Designing a minibinder against a Clostridium CarD-like transcriptional regulator

Target sequence: MLKVGETIFIPKYGAGIVTSIEDRELYGKVYNYIVITFIINDMKFYIPKERINIYNIRHISGKDEINAALKIIEEDIDEINNDWSKRYRGNRRKINTGNILKIAEVIRDLYYMKDKEIMPPGEEKILEEAANMIVSEIMLVFNLEIDTAYELIRKS

Starting binder sequence: GMTLEEGMKELEKYADNPNVIPVEHEKTGRYMFAMVKPDNEEEEELADLFDELFEELEKEAEEAQ

In silico complex, binder last:
């Protein structure tokens, strides 16, 4: 069960902190809401306590796993899936897992394409989402400012 | 195009979807939605629409300052 002060990760949206647990009526429904505040954006998520376990919410990663993700981003690759539709769906799937190692693979692949100037429209937003997710987790795990965290993943 | 108010009204029809949750924009106190755990391409597109409307709210909030 989540408690106020816990640091968590929500797929697509990144790392946040449980800032309160409160009874509220929102959109005609009364629930006990777990309130999560994200560190990179101005969003507060109101998640009914009864539904908290269905969204693949996890605690933030440890330093070793983040370091492994950073090594994946730095990998040299010489092959990318040329079927853009299959690549797009695969990248969305990886991001939706919330798995930091899978997110790192997306970042690695899309940075490669950006460096080669072959990244199609529509995948820039995916890169932004993936980068924000891992950056938010780096910031909390290593207690770093956002700009410093971005410097750790900005590899060619 | 669709205005921010028209978009937010349109999103209310998804309030019963179990993957749609209320989201508050901290600076304005306004409520919107997000789709957590989209399960198919249609839901992924809807999640993108929710995110676009949130970005529009942020833009309007900045302009009001």
């Amino acid at each position: 069960m989540l408690k106020v002060g816990e640091t968590i990760f929500i797929p697509k949206y990144g790392a946040g902190i449980v800032t309160s647990i409160e009874d509220r009526e929102l959109y005609g429904k009364v629930y006990n809401y777990i309130v999560i505040t994200f560190i990179i954006n101005d969003m507060k998520f109101y998640i009914p306590k009864e539904r908290i376990n269905i969204y693949n919410i996890r605690h933030i990663s440890g330093k070793d796993e983040i370091n492994a993700a950073l090594k994946i981003i730095e990998e040299d690759i010489d092959e990318i899936n040329n079927d853009w539709s299959k690549r797009y769906r695969g990248n969305r799937r990886k991001i939706n897992t919330g798995n930091i190692l899978k997110i790192a693979e997306v970042i690695r692949d899309l940075y490669y394409m950006k460096d080669k100037e072959i990244m199609p429209p529509g995948e820039e937003k995916i890169l932004e989402e993936a980068a924000n997710m891992i950056v938010s987790e780096i910031m909390l795990v290593f207690n770093l400012e956002i700009d410093t965290a971005y410097e750790l993943i900005r590899k060619s | 195009g669709m205005t921010l108010e028209e978009g937010m009204k349109e999103l209310e029809k998804y309030a019963d979807n179990p993957n749609v949750i209320p989201v508050e924009h901290e600076k304005t106190g306004r409520y919107m939605f997000a789709m957590v755990k989209p399960d198919n391409e249609e839901e992924e597109e809807l999640a993108d629409l929710f995110d676009e409307l949130f970005e529009e709210l942020e833009k309007e909030a900045e302009e009001a300052q």

All structures and binding effects described here are computed predictions, not measurements.

1. The predicted verdict on E41->A is unchanged binding. In the binder's second helix, E41 only grazes target R89, and alanine makes no lasting contact, so this acid appears dispensable. The starting design remains the running best.

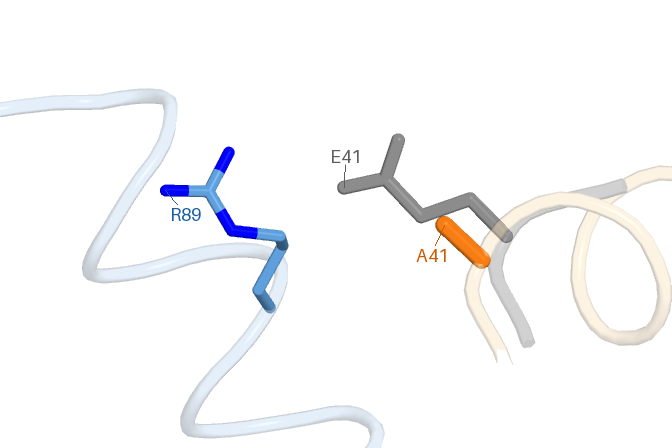
E41->A beside target R89, with the old side chain gray, the new one orange and target residues blue. In every panel, a dashed line is a polar contact in that particular model; the text follows the consensus of the predictions, so the two can differ.

2. The variant with I21->L, E24->R and F54->L is predicted to bind less tightly than the running best. On the binder's first strand, L21 loses isoleucine's packing against target F45. Arginine at 24 keeps the backbone pairing with target K44 but gives up the salt bridge to it and the hydrogen bond to target Y46. Binder L54 still rests on target M43, so the strand changes are the likelier cause. None is kept.

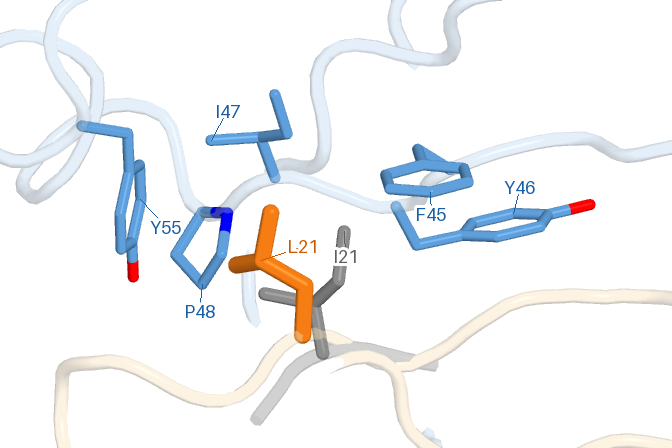
I21->L with target F45, I47 and Y55.

3. With K37->E and D51->Q, the modelled association seems to hold. Binder loop residue 37 still lies against target Y55, while its hydrogen bond moves from the backbone of target I54 to that of N56. In the second helix, Q51 loses a salt bridge to target K12 and a hydrogen bond to Y13, but also escapes the like charge of target E129. These effects may offset each other, and neither change is kept.

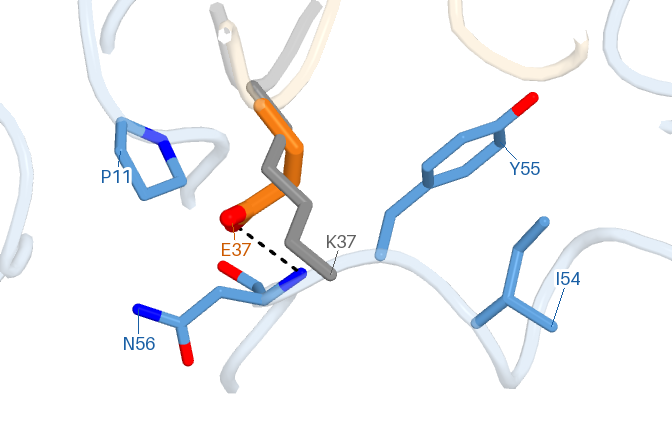
K37->E with target I54, Y55 and N56.

4. For A15->I, V23->G and F33->K, predicted binding is much lower. The variant has no reliable placement on the target, so its contacts are unknown. Previously, binder V23 packed against target M43 and F45, binder F33 against Y27, and binder A15 only brushed K29. Glycine removes a hydrophobic side chain and tends to destabilize strands, making it a plausible but unproven culprit. All are discarded.

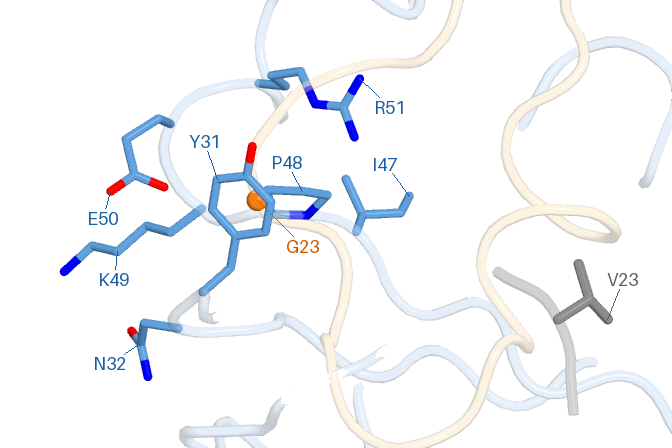
V23->G, with the variant laid onto the earlier design's pose, shown with target Y31, I47 and R51.

5. With E24->K and Y31->W, the predicted grip is no tighter or looser than before. Binder K24 retains only its backbone pairing with target K44. On the second strand, W31 covers target R24, L26 and Y46 but lacks tyrosine's hydrogen bonds. The salt bridge at 24 therefore seems not to be essential, unless the larger ring compensates. The running best stands.

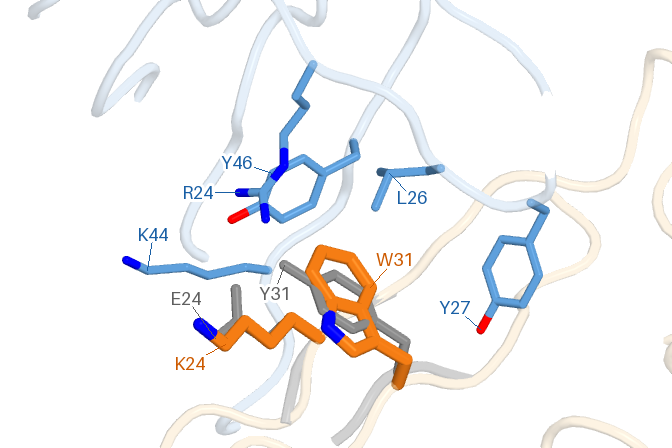
Y31->W and E24->K with target R24, L26, K44 and Y46.

6. The changes are E24->D, M32->K and A47->L, and the predicted outcome is a steep decline. No dependable bound structure emerges. Binder M32 and A47 had little contact with the target, whereas E24 reached target K44 and Y46. Aspartate keeps the charge but is shorter and less suited to a strand, although the other changes could also disturb the fold. The set is dropped.

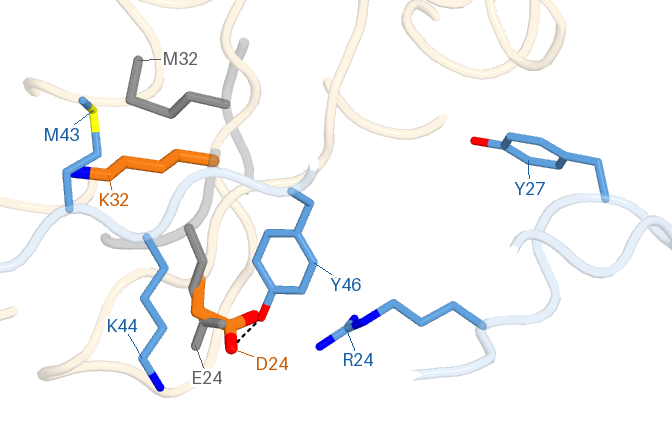
E24->D and M32->K with target Y27, K44 and Y46.

7. The predicted verdict on Y31->F is improved binding. Binder Y31 hydrogen-bonded to target R24 and Y27 while packing on L26, Y27 and Y46. Phenylalanine loses those bonds, keeps the packing and also lies against target R24. This largely hydrophobic patch may offer too little in return for stripping water from a hydroxyl. The variant becomes the running best.

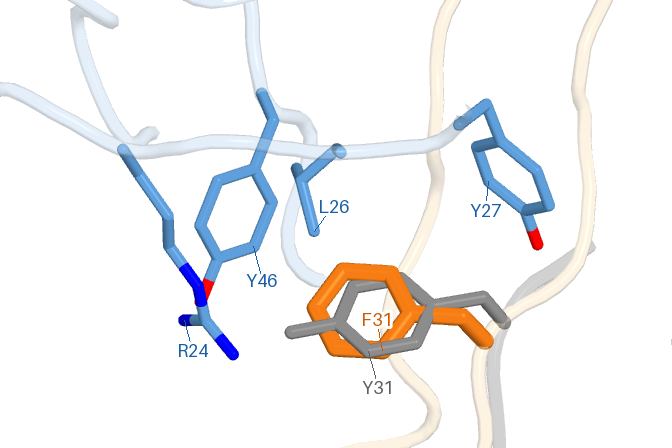
Y31->F with target R24, L26, Y27 and Y46.

8. The variant with I21->V and E26->T is expected to bind about as tightly as the running best. Binder V21 keeps target F45 and Y55 but loses I47. In the loop after the first strand, T26 removes an acid from beside target D42, adds a hydrogen bond to its backbone and packs along target residues 42 to 44. These apparent gains bring no net benefit, perhaps because binder E24 loses its salt bridge. The running best is unchanged.

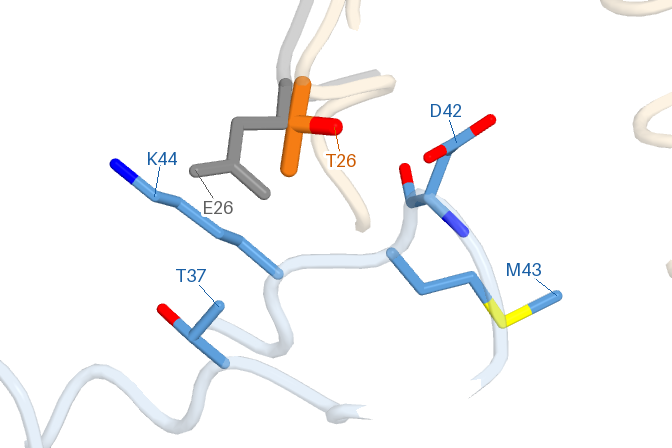
E26->T with target D42, M43 and K44.

9. With I21->V, E26->T and K37->L, the modelled association seems to improve. Only L37 distinguishes this variant from trial 8, so it earns the credit in this setting. Lysine hydrogen-bonded to the backbone of target I54 and lay against Y55, whereas leucine nestles among target P11, Y55, N56 and N96, probably burying more nonpolar surface. Binder D51 also gains a salt bridge to target K125. All three changes carry forward.

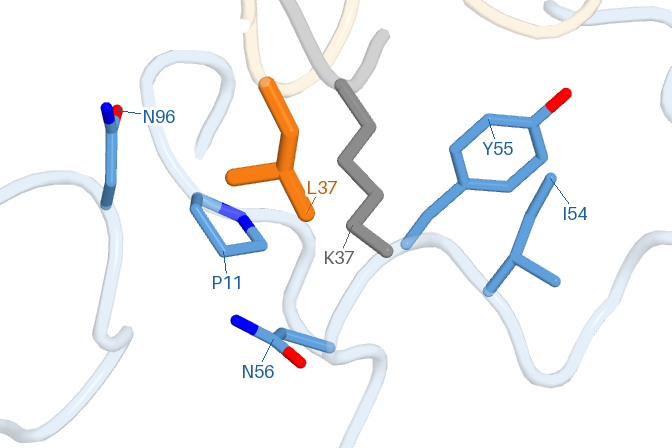
K37->L with target P11, I54, Y55, N56 and N96.

10. For N19->R, F33->Y and A47->G, predicted binding is steady. Binder R19 only skims target I54 and Y55, binder Y33 meets target Y27 as phenylalanine did, and G47 loses a faint touch on target K12. These positions look peripheral, and the changes are not kept.

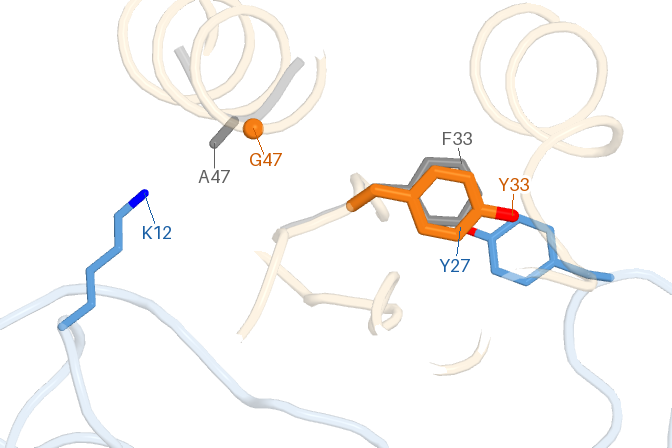
F33->Y and A47->G with target K12 and Y27.

11. With E24->D, F31->L and M35->S, the predicted grip is far looser than before. Binder D24 keeps its backbone pairing but loses the hydrogen bond to target Y46. Binder L31 touches target Y27 instead of R24, L26 and Y46, while S35 preserves the backbone hydrogen bond to target Y13. Shortening the side chains at 24 and 31 probably weakens the hold around Y46, though their shares cannot be separated. The variant is discarded.

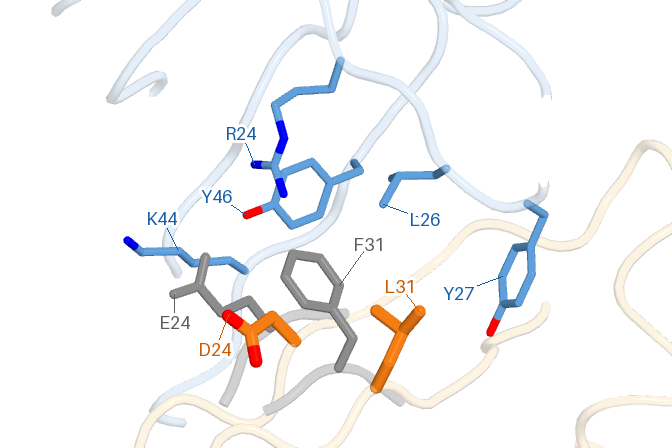
E24->D and F31->L with target R24, L26, Y27, K44 and Y46.

12. The changes are M8->Q and A15->P, and the predicted outcome is a decline. Position 8, in the binder's first helix, has no stable target contact before or after. Proline in the following loop loses a slight touch on target Y27, and binder E12 also leaves that ring. Contacts explain little here, though proline may strain the loop. Neither change is kept.

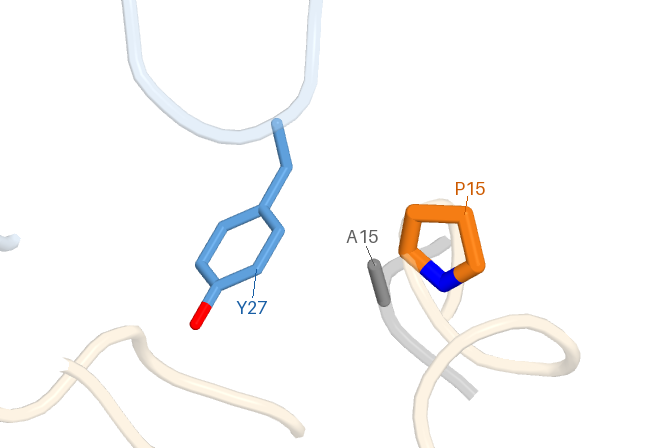
A15->P beside target Y27.

13. The predicted verdict on H25->R and F31->W is greatly reduced binding. Binder R25, on the first strand, forms a salt bridge with target D42, which histidine hardly reached, and W31 meets the same residues as phenylalanine. Binder E24 loses packing on target K44, and binder L37 on P11, but the contacts do not account for so large a drop. Tryptophan was tolerated in trial 5, which casts some suspicion on arginine. Both are dropped.

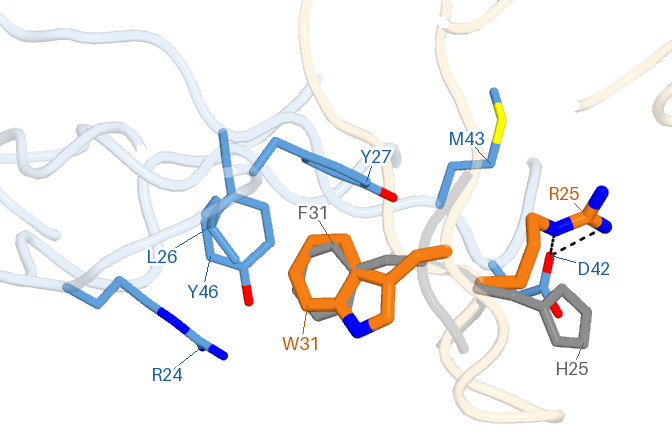
F31->W and H25->R with target R24, L26, D42 and Y46.

14. The A34->M variant is predicted to bind about as tightly as the running best. On the second strand, methionine keeps alanine's packing against target Y13 and F45 and extends to M43. There is apparently room, but little reward for filling it, and A34 stays.

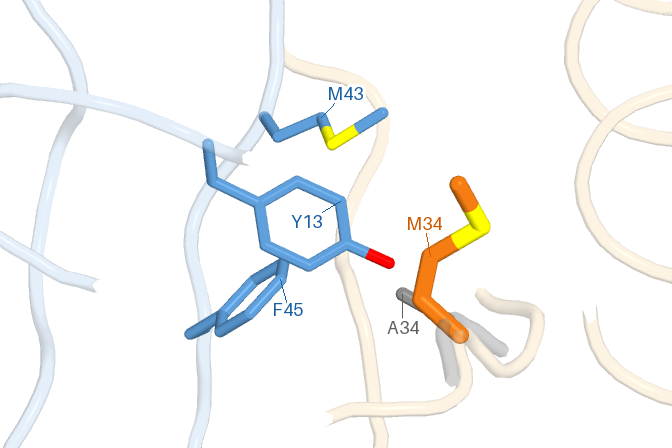
A34->M with target Y13, M43 and F45.

15. With P38->G, the modelled association seems to deteriorate. Either residue only brushes target N96, but with glycine, neighbouring binder L37 loses target P11 and N96, and binder A34 loses Y13. Proline's rigidity probably holds this loop in position, and P38 is retained.

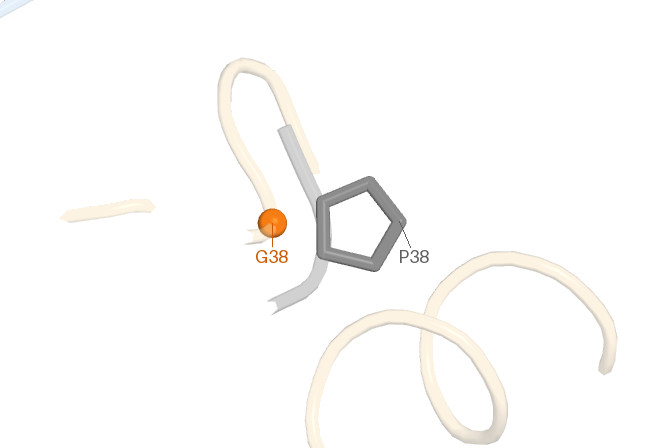
P38->G, with no target residue close enough to be drawn.

16. For K27->R, L37->I and E44->P, predicted binding is much lower. Binder R27 preserves the salt bridge to target D42, but I37 keeps only target Y55 from leucine's site. Binder E44 hardly touched the target, yet proline there may distort the second helix, whose D51 loses its salt bridge to target K12. Other residues at 37 cost little in trials 3 and 9's starting point, so proline is the stronger suspect. None carries forward.

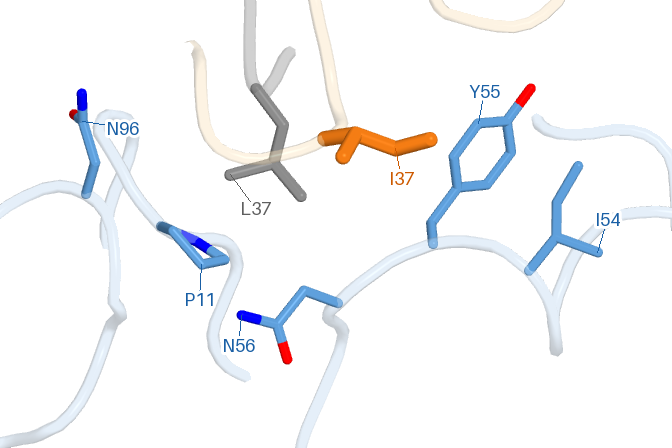
L37->I with target P11, Y55, N56 and N96.

17. With F33->L and L37->K, the predicted grip is no tighter or looser than before. Binder L33 still meets target Y27, and K37 trades leucine's wider packing for the hydrogen bond to target I54. Trial 9 would suggest a loss, but new contacts from binder P22 to target Y33 and Y46 may compensate. Leucine's advantage thus seems to depend on context. The running best stands.

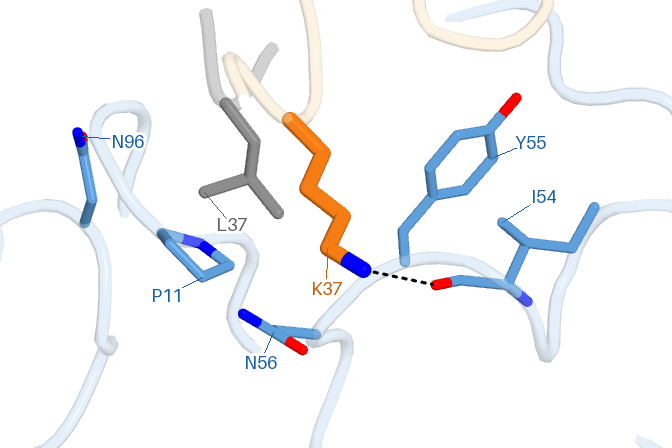
L37->K with target P11, I54, Y55, N56 and N96.

18. The changes are V21->L and E24->A, and the predicted outcome is a sharp decline. The complex cannot be modelled with confidence. Binder V21 had packed on target F45, I47 and Y55, and E24 on K44 with a hydrogen bond to Y46. Both replacements favor strands less than valine does, and alanine also removes the side-chain contacts at 24, so the pairing strand may be weakened. Both are discarded.

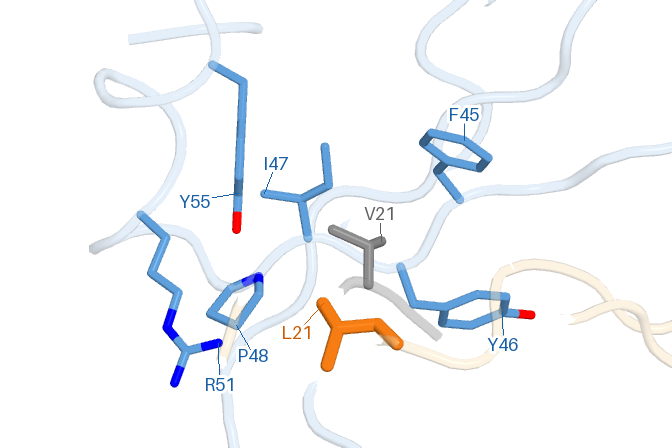
V21->L, with the variant laid onto the earlier design's pose, shown with target F45, I47 and Y55.

19. The predicted verdict on M8->Q and P22->L is improved binding. On the first strand, L22 keeps the backbone pairing with target Y46 and packs on its ring, giving up proline's contacts with target L26 and Y27. The first helix now engages that region: binder Q8 packs on target L26 and Y31 and hydrogen-bonds to Y33, while binder L4 and E5 also make contact. Q8 made no such contacts in trial 12, so leucine may permit this rearrangement, but neither change is tested alone. Both are kept.

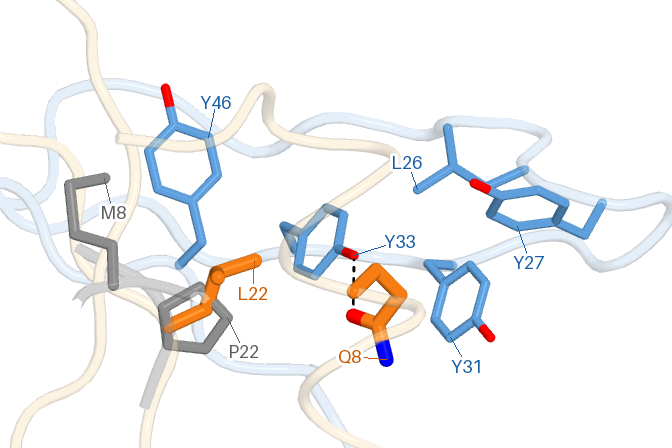
P22->L and M8->Q with target L26, Y27, Y31, Y33 and Y46.

The overall best is the trial 19 design, which carries M8->Q, I21->V, P22->L, E26->T, Y31->F and K37->L. It is predicted to bind far better than the starting design, with a confidently modelled interface.

Final binder sequence: GMTLEEGQKELEKYADNPNVVLVEHTKTGRFMFAMVLPDNEEEEELADLFDELFEELEKEAEEAQ

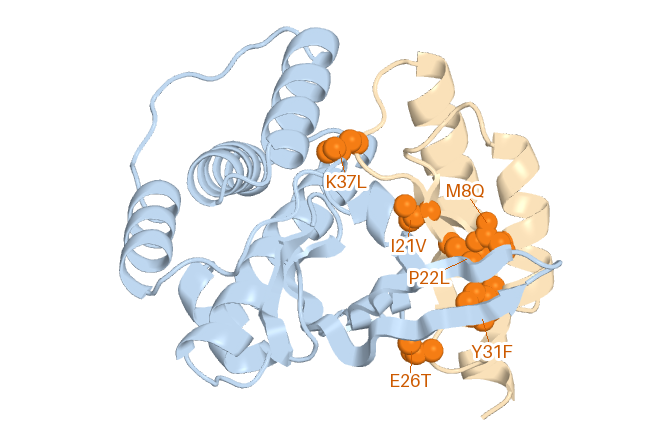
The final complex, with the target pale blue, the binder pale orange and the side chains that differ from the start as orange spheres.

The predictions favor a binder whose residues 22, 24 and 26 pair backbone to backbone with target Y46, K44 and D42. Around that pairing, they favor valine or isoleucine at binder 21 and valine at 23 against target F45, a long side chain such as glutamate at 24, and phenylalanine at 31 against target Y46. Leucine at binder 37, supported by P38, suits the site around target P11 and Y55. L22 and Q8 are favored as a pair, with the first helix covering target L26, Y31 and Y33. T26 and K27 complement the acidic target D42, although no gain is traced to either.

The predictions disfavor glycine at binder 38. With less certainty, since these appear only in combinations, they also disfavor leucine at 21 or 31, glycine at 23, short side chains at 24, arginine at 25, and proline at 15 or 44. Well-fitted packing on a stable backbone appears to matter more to this target than added salt bridges.